An arginine on a target loop, met by acidic and aromatic binder side chains, marked one edge of this site on a peptidase S1 domain-containing protein from Hypocreales fungi. The binder was a 65-residue minibinder. All structures and binding outcomes here were computed, and none came from an assay.

Target sequence: MSSTTSKPGRAAVWKLLPPASNHPAESTIIPDDGSKGSQESIIGQDQRALVDFSDLQEGGKYRSIVKIQARFESKGKPVWMMGTGWLMRPDILVTAGHVVYDWGRHYGAATQIRCYIGYNGRASVKTAQVQVRHGVNVVTTSEWIEAANNRTRDVAFVQLDRAFTGNLRTFNFVNTPMSGHKTLLGVVGYPGDKSLRDIETGDEENGAQMYEEYAKNDYDIEASPRHMVEYSISTFGGKILT

Starting binder: MIRIVEPPDADNIDVDDDDASISSAVEALLAANYRSDGDLTPEEARKEYRKDLKSMLDILENELK

Structure prediction before any mutation:
Amino acid sequence: MSSTTSKPGRAAVWKLLPPASNHPAESTIIPDDGSKGSQESIIGQDQRALVDFSDLQEGGKYRSIVKIQARFESKGKPVWMMGTGWLMRPDILVTAGHVVYDWGRHYGAATQIRCYIGYNGRASVKTAQVQVRHGVNVVTTSEWIEAANNRTRDVAFVQLDRAFTGNLRTFNFVNTPMSGHKTLLGVVGYPGDKSLRDIETGDEENGAQMYEEYAKNDYDIEASPRHMVEYSISTFGGKILT
Amino acid sequence: MIRIVEPPDADNIDVDDDDASISSAVEALLAANYRSDGDLTPEEARKEYRKDLKSMLDILENELK
Repeated sequence: MSSTTSKPGRAAVWKLLPPASNHPAESTIIPDDGSKGSQESIIGQDQRALVDFSDLQEGGKYRSIVKIQARFESKGKPVWMMGTGWLMRPDILVTAGHVVYDWGRHYGAATQIRCYIGYNGRASVKTAQVQVRHGVNVVTTSEWIEAANNRTRDVAFVQLDRAFTGNLRTFNFVNTPMSGHKTLLGVVGYPGDKSLRDIETGDEENGAQMYEEYAKNDYDIEASPRHMVEYSISTFGGKILT
Repeated sequence: MIRIVEPPDADNIDVDDDDASISSAVEALLAANYRSDGDLTPEEARKEYRKDLKSMLDILENELK
């Protein structure tokens, strides 16, 4: 018989393949978050600002924000999806379920997960400011992998092959709005619709740089349905910032 | 290979633990999924999400090590 408290949902877990490279994939796509085409427009003006480079460096306030490349297999060929996450511990990453499991294109579970801190475009990976780690184990909700049309419980944890090092300034978003009070909220990550252009070659990289956006006005979660409290920005449709 | 893992007994999950990292993940999930989870209030959703996330973390730390 069921207890007097609700039972947690079942989890889906898997192991990742050993890493083949620390080098970022040259072509990546935005993961399918389960919304059907609703995320390609920005409602209102785009006020995302490029993060100050010092915030990505050792001890910076965004040092624990992770650039993710998740590998999937499609007909024997790799497909890489971009993502954002954050370190809840130096060896444990939190990200969206849609970054690690693709039901929309039927690619299923990611086979490798490549993780960077300090990432500022693919050329930056050669610098000492960027550390690379690889996922070894993934857990997400059974609800996400069975979702098809539900888009619920879209969250995952990834265990890394070893901890990131240094002063990570472990990220803390505990400024949850109090009931009946408005709170300044922000969003930070690697939006896939922003690009970095190499001036000499003209080559572009989407999702290369970290952006931030904070509301100037207090936010009431009951009144504001989908903007301002998004902590993973790998894919991102319209945001309503009013 | 994906394995489906049953959660630990709910009586063994401390939902009142004040872990700031879990609380941050709960708020991220709430922001992304609030209206998708039917008729839950935000407070009910937070409680459910905390349970799920603590269970997932426990599974990751103990089943796959």

The arginine was target Arg153, which formed salt bridges with binder Asp37 and Asp52. Beside it, the binder's two helices covered a largely hydrophobic sheet bearing target Val139, Val155 and Phe157. The binder's N-terminal strand paired with the backbone of target Ala11 and Val13. Each candidate was built on the baseline, the best design up to that point.

Against the starting design, S36Y likely won on binding. Ser36, in the binder's first helix, had only grazed target Arg151, whereas tyrosine rested against it. An aromatic ring suits arginine's long, flat-ended side chain, which may explain the gain, although binder Glu27 lost its hydrogen bond to target Thr176. This became the baseline.

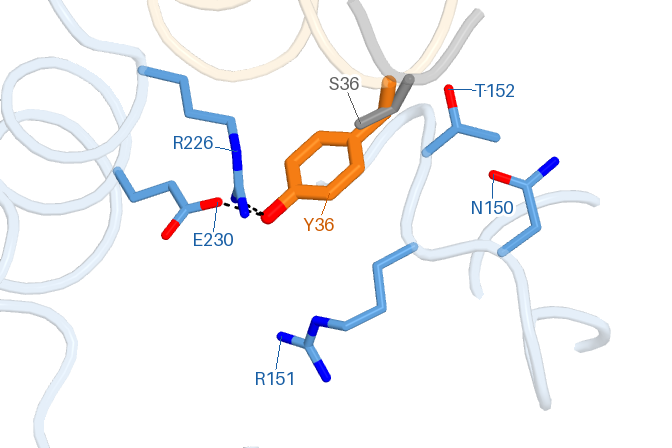
S36Y near target Arg151 and Thr152, with the old side chain gray, the new one orange and target residues blue. Each close-up shows one of several predicted models, with close polar atoms joined by dashes; the text follows the consensus of the predictions, so the two can differ.

Given E6Q and K51H, the model expected essentially unaltered binding. Binder loop residue 6 loosened its hold on target Arg10, and residue 51, in the second helix, gave up contacts with target Ser6 and Pro8. The binder resettled and gained contacts with target Phe157, Asn175 and Thr176, perhaps in compensation. Neither substitution was kept.

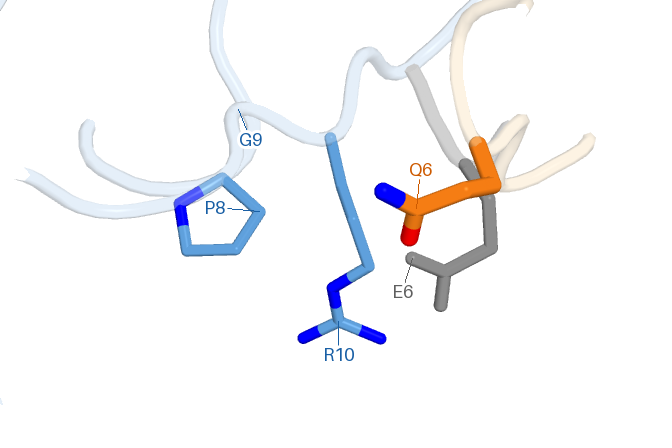
E6Q beside target Pro8, Gly9 and Arg10.

L29A with D52L brought no real change in predicted binding. Alanine in the first helix still touched target Val155 but no longer reached Arg153. Leucine in the second traded the Arg153 salt bridge for packing against target Gly9 and Thr141. It also removed a negative charge near target Glu143, which may have offset the loss. The baseline stood.

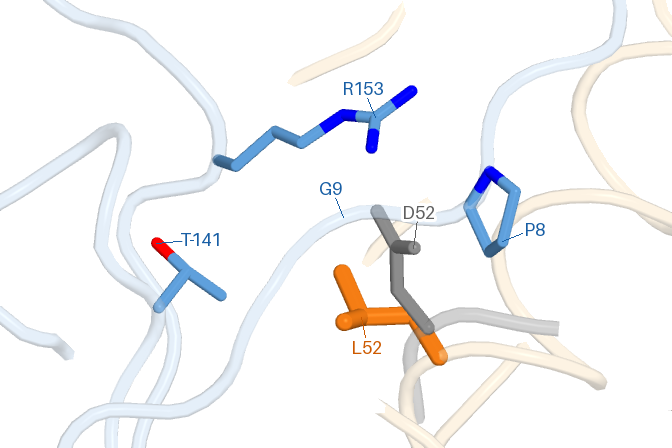
D52L among target Gly9, Thr141 and Arg153.

Together, A10V and S24Q left predicted binding about where it was. Binder loop residue 10 had no steady target contact either way. In the first helix, Gln24 kept serine's contact with target Phe173 but lost the one with Trp86, so the longer polar side chain apparently added little. Both were dropped.

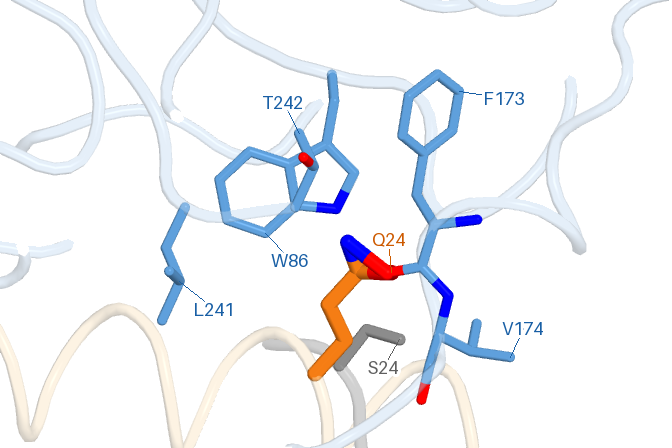
S24Q near target Trp86 and Phe173.

In the D11H and M56Y variant, the predicted interaction was greatly weakened, and no reliable placement emerged. Binder Asp11 had lacked a steady target contact, while Met56, in the second helix, had lain across target Val139, Thr140, Val155 and Phe157. A rigid, hydroxyl-tipped ring may have fitted poorly there, though the pair was not separated. It was discarded.

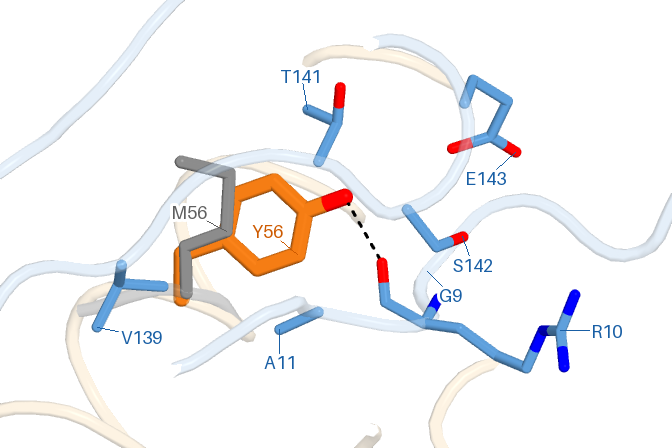
M56Y with target Val139, Thr141 and Glu143.

Against the baseline, R3L, R35E, M56A and L57V likely lost by a wide margin, leaving no trustworthy complex. Binder Arg3 had bonded to target Val13 through its backbone, and Arg35 had only brushed target Arg226. Shortening both Met56 and Leu57 plausibly removed much of the second helix's cover over target Phe157, but no single substitution could be blamed. None was kept.

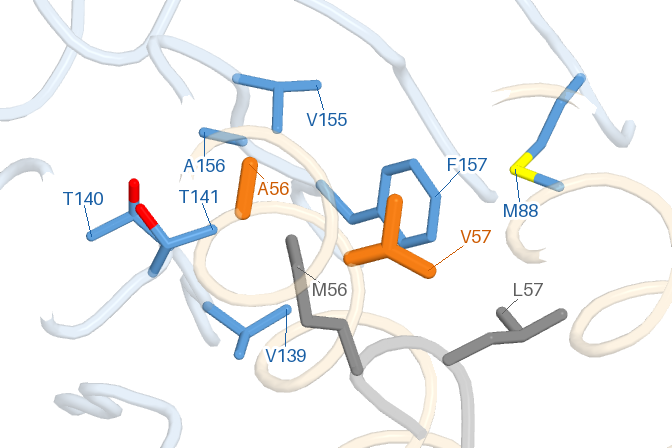
M56A and L57V, laid onto the earlier design's pose, near target Met88, Val139 and Phe157.

Given P7I and S24V, the model expected sharply diminished binding and could not place the binder with confidence. Binder Pro7 had rested against target Pro8 and Arg10, and Ser24 against target Trp86 and Phe173. Losing proline can loosen a loop, and branched valine sits less comfortably in a helix, so either might have contributed. The baseline stayed.

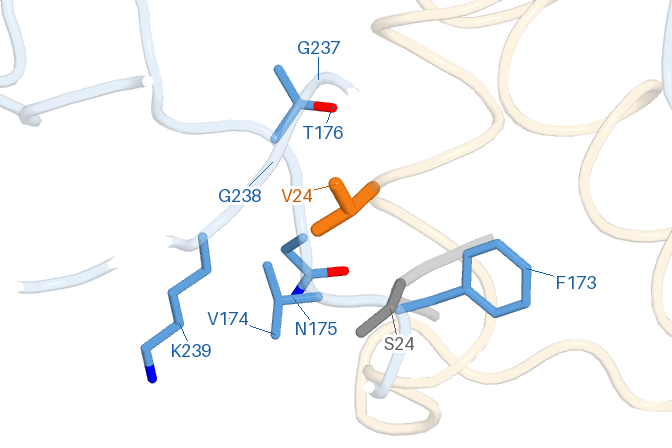
S24V beside target Phe173, Val174 and Asn175.

I2F, L29E, L30Q and A32G made a far worse predicted binder, with no dependable pose. Binder Ile2 had nestled against target Trp14, Tyr101 and Ala109, Leu29 against Arg153 and Val155, and Leu30 against Ile221, while Ala32 was peripheral. Making both leucines polar and adding a helix-weakening glycine may have undermined the first helix. The set was dropped.

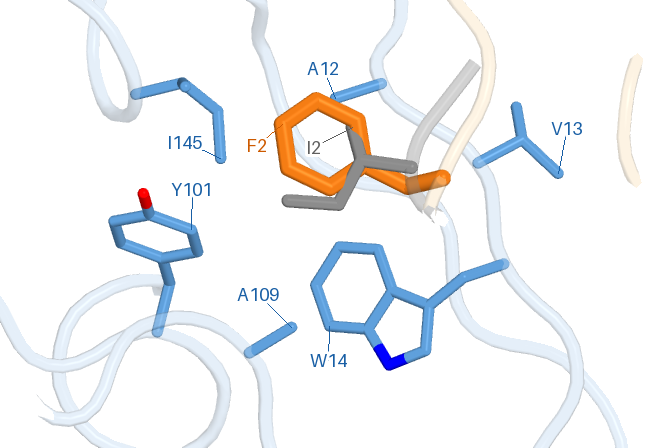
I2F among target Trp14, Tyr101 and Ala109.

On its own, L29I pushed predicted binding downward. Isoleucine kept the contact with target Val155 but lost Arg153, and the binder moved. Alanine had lost the same contact in a candidate that tied, albeit alongside D52L, so isoleucine's branching near the backbone may have mattered more than the missing contact. Leucine stayed.

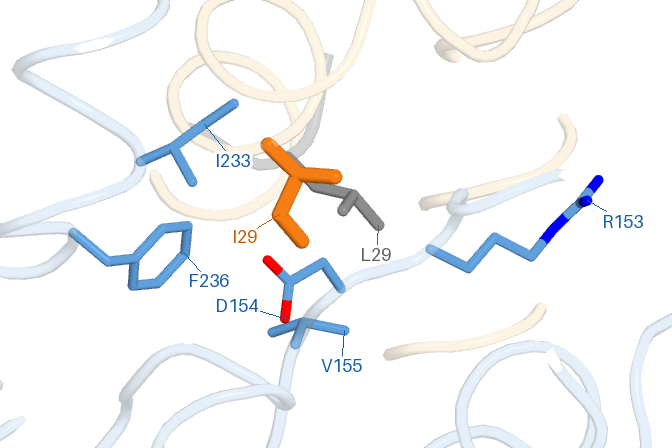
L29I near target Arg153 and Val155.

In the R3Q and M56A variant, the modelled interaction was much weakened. Binder Gln3 preserved the backbone pairing with target Val13, but Ala56 reached only target Val139 and Phe157, letting go of Thr140 and Val155. The binder shifted, and its Asp37 lost the bridge to target Arg153. The truncated methionine was the likelier cause, and neither substitution was kept.

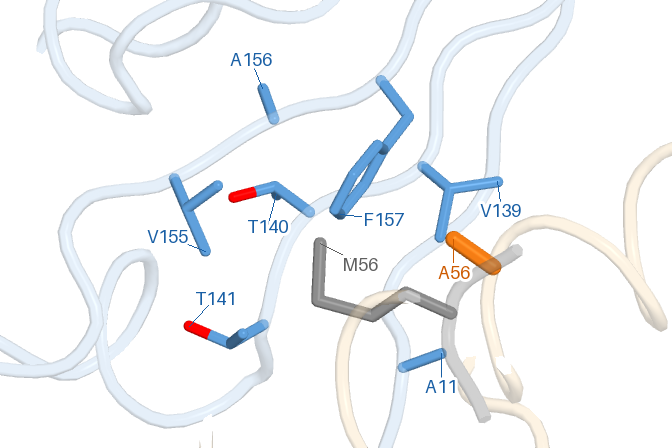
M56A over target Val139, Thr140, Val155 and Phe157.

Against the baseline, K51R and S55H likely won. The local contacts did not explain why: both second-helix positions left target Pro8, Arg51 approached the like-charged target Arg153, and His55 only skimmed target Gly9 and Ala11. New packing elsewhere, of binder Arg3 with target Val13 and binder Tyr34 and Pro42 with target Ile221, may have helped. Both were carried forward.

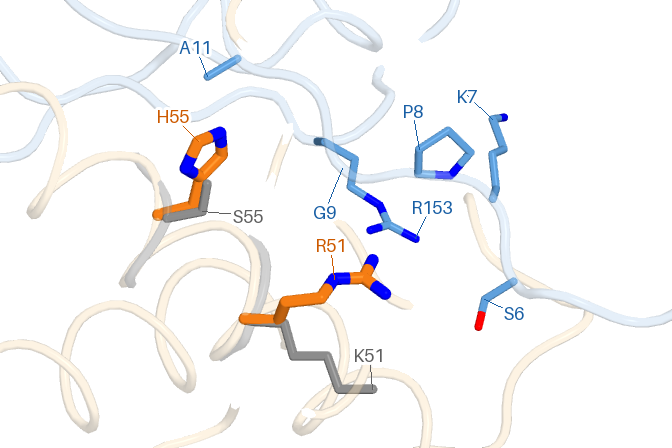
K51R and S55H near target Pro8, Gly9, Ala11 and Arg153.

Given E6K, A20P, S24A and H55I, the model expected improved binding. Binder Lys6 added target Gly9 to its contact with Arg10, and Ile55 settled against the same glycine, whose lack of a side chain lets neighbors approach closely. In the first helix, Ala24 met target Phe173 and Pro20 lightly touched it. Closer nonpolar contact was a plausible reason, though no substitution was isolated. All four entered the baseline.

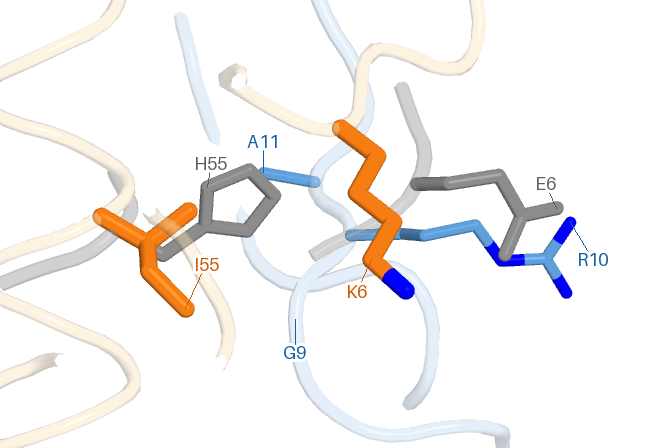
E6K and H55I beside target Gly9, Arg10 and Ala11.

The reversion Y36S brought little change in predicted binding. Tyrosine had both packed against and hydrogen-bonded to target Arg151, while serine made only glancing contact with that loop. Its earlier advantage therefore seemed to depend on the rest of the binder. Tyr36 remained.

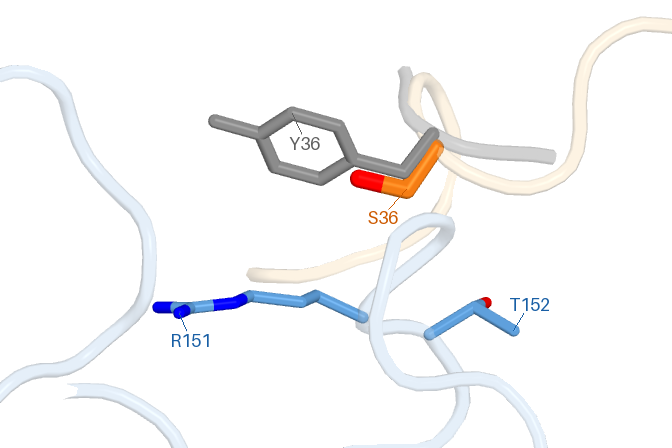
Y36S next to target Arg151 and Thr152.

Together, R35N, R46Y, E48I and M56N pushed predicted binding steeply downward, and no credible pose was found. Binder Arg35 had been marginal, but Arg46 had hydrogen-bonded to the backbone of target Thr176, and Glu48 had bridged to target Arg153. Removing those partners while placing a short, polar asparagine on the hydrophobic sheet offered several possible causes. All were discarded.

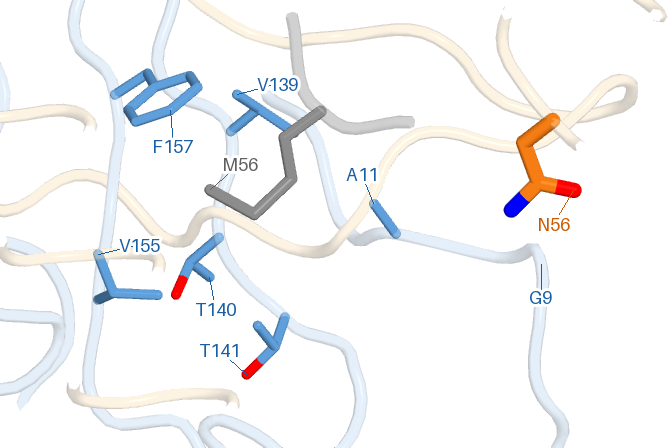
M56N, laid onto the earlier design's pose, over target Val139, Val155 and Phe157.

In the A32F, L40R, R46F and E48L variant, the predicted interaction was severely weakened. Binder Phe32 gained only a faint touch of target Arg151, and Arg40 found no steady partner. Hydrophobic residues at 46 and 48 could not reproduce the hydrogen bond to target Thr176 or the salt bridge to Arg153. Since Met56 was retained, these polar links may have mattered in their own right. The baseline held.

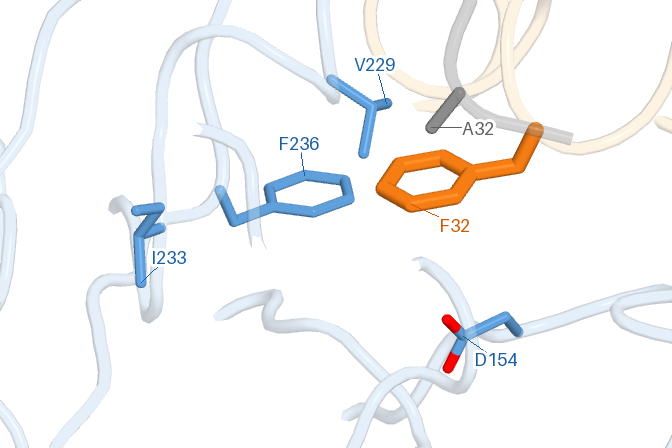
A32F near target Asp154, Val229 and Ile233.

Against the baseline, M56I alone likely lost heavily. Isoleucine kept target Val139 and Phe157 but missed Thr140, Val155 and Ala156. It is similar in size to methionine and also hydrophobic, so the position appeared to need the reach and flexibility of an unbranched chain. Methionine stayed.

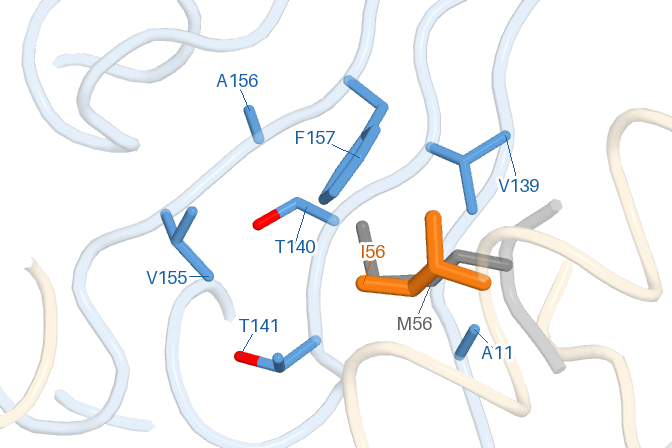
M56I over target Val139, Thr140, Val155, Ala156 and Phe157.

Given A25E, E27Q, A31G and E48D, the model expected greatly diminished binding. Binder Asp48 kept the bridge to target Arg153, but Gln27 lost glutamate's hydrogen bonds to target Thr176 and its packing with Phe173 and Asn175. Glu25 put a charge where alanine had faced target Trp86 and Val94, and Gly31 lost a light contact with target Tyr219. The binder shifted, probably because of the first-helix substitutions, and nothing was kept.

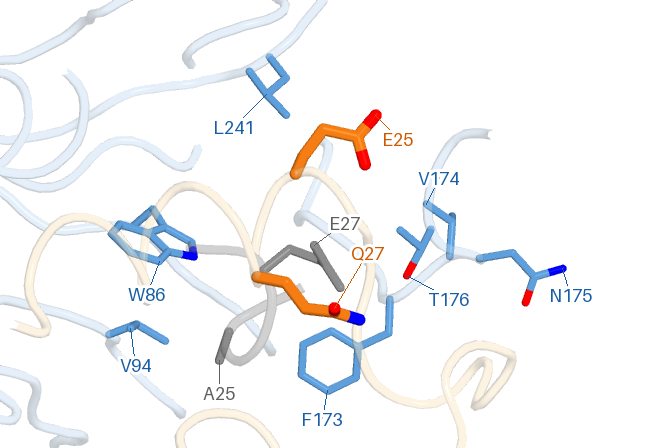
E27Q and A25E near target Trp86, Val94, Phe173 and Thr176.

I59V with L64S made a better predicted binder. Late in the second helix, Val59 touched target Ala11 and Val139 as well as Val13, while Ser64 largely withdrew from target Val13 and Asn137. Binder Leu60 gained contacts with target Ile92, Asn137 and Val138, suggesting that the smaller side chains let the helix sit closer. Both were kept.

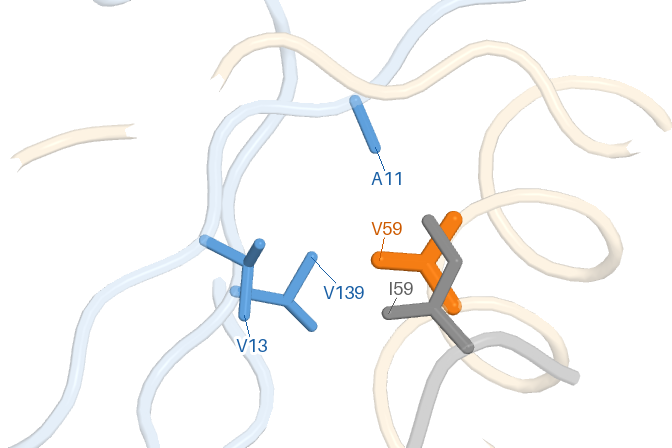
I59V among target Ala11, Val13 and Val139.

That candidate was the best overall, with a confidently modelled interface and predicted binding far better than at the start. It carried E6K, A20P, S24A, S36Y, K51R, S55I, I59V and L64S.

Final binder: MIRIVKPPDADNIDVDDDDPSISAAVEALLAANYRYDGDLTPEEARKEYRRDLKIMLDVLENESK

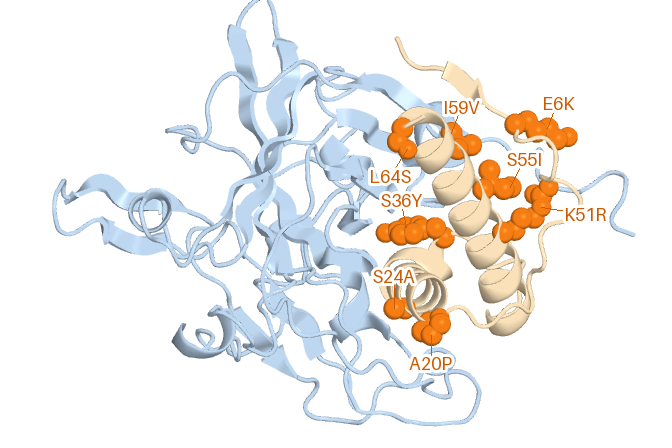
The final complex, with the target pale blue, the binder pale orange and side chains that differ from the start as orange spheres.

The predictions favored a hydrophobic second helix over target Val139, Val155 and Phe157, centered on binder Met56 and flanked by Leu53, Leu57, Val59 and Leu60. Every candidate that replaced Met56 fared far worse, though only isoleucine was tried alone. At binder position 29, leucine was preferred to isoleucine. The binder's N-terminal strand kept its backbone pairing with target Ala11 and Val13, with Ile2 against target Trp14.

Around target Arg153, the favored design placed acidic binder residues at 37, 48 and 52, with Tyr49 alongside, although Asp52 appeared replaceable and nearby Tyr36 was optional by the end. Compact nonpolar side chains at binder positions 24 and 55, facing target Phe173 and Gly9, accompanied a predicted gain. The predictions argued most clearly against replacing Met56 and, more tentatively because those substitutions came in groups, against making binder positions 46 and 48 hydrophobic or adding glycine and charge to the first helix's nonpolar positions.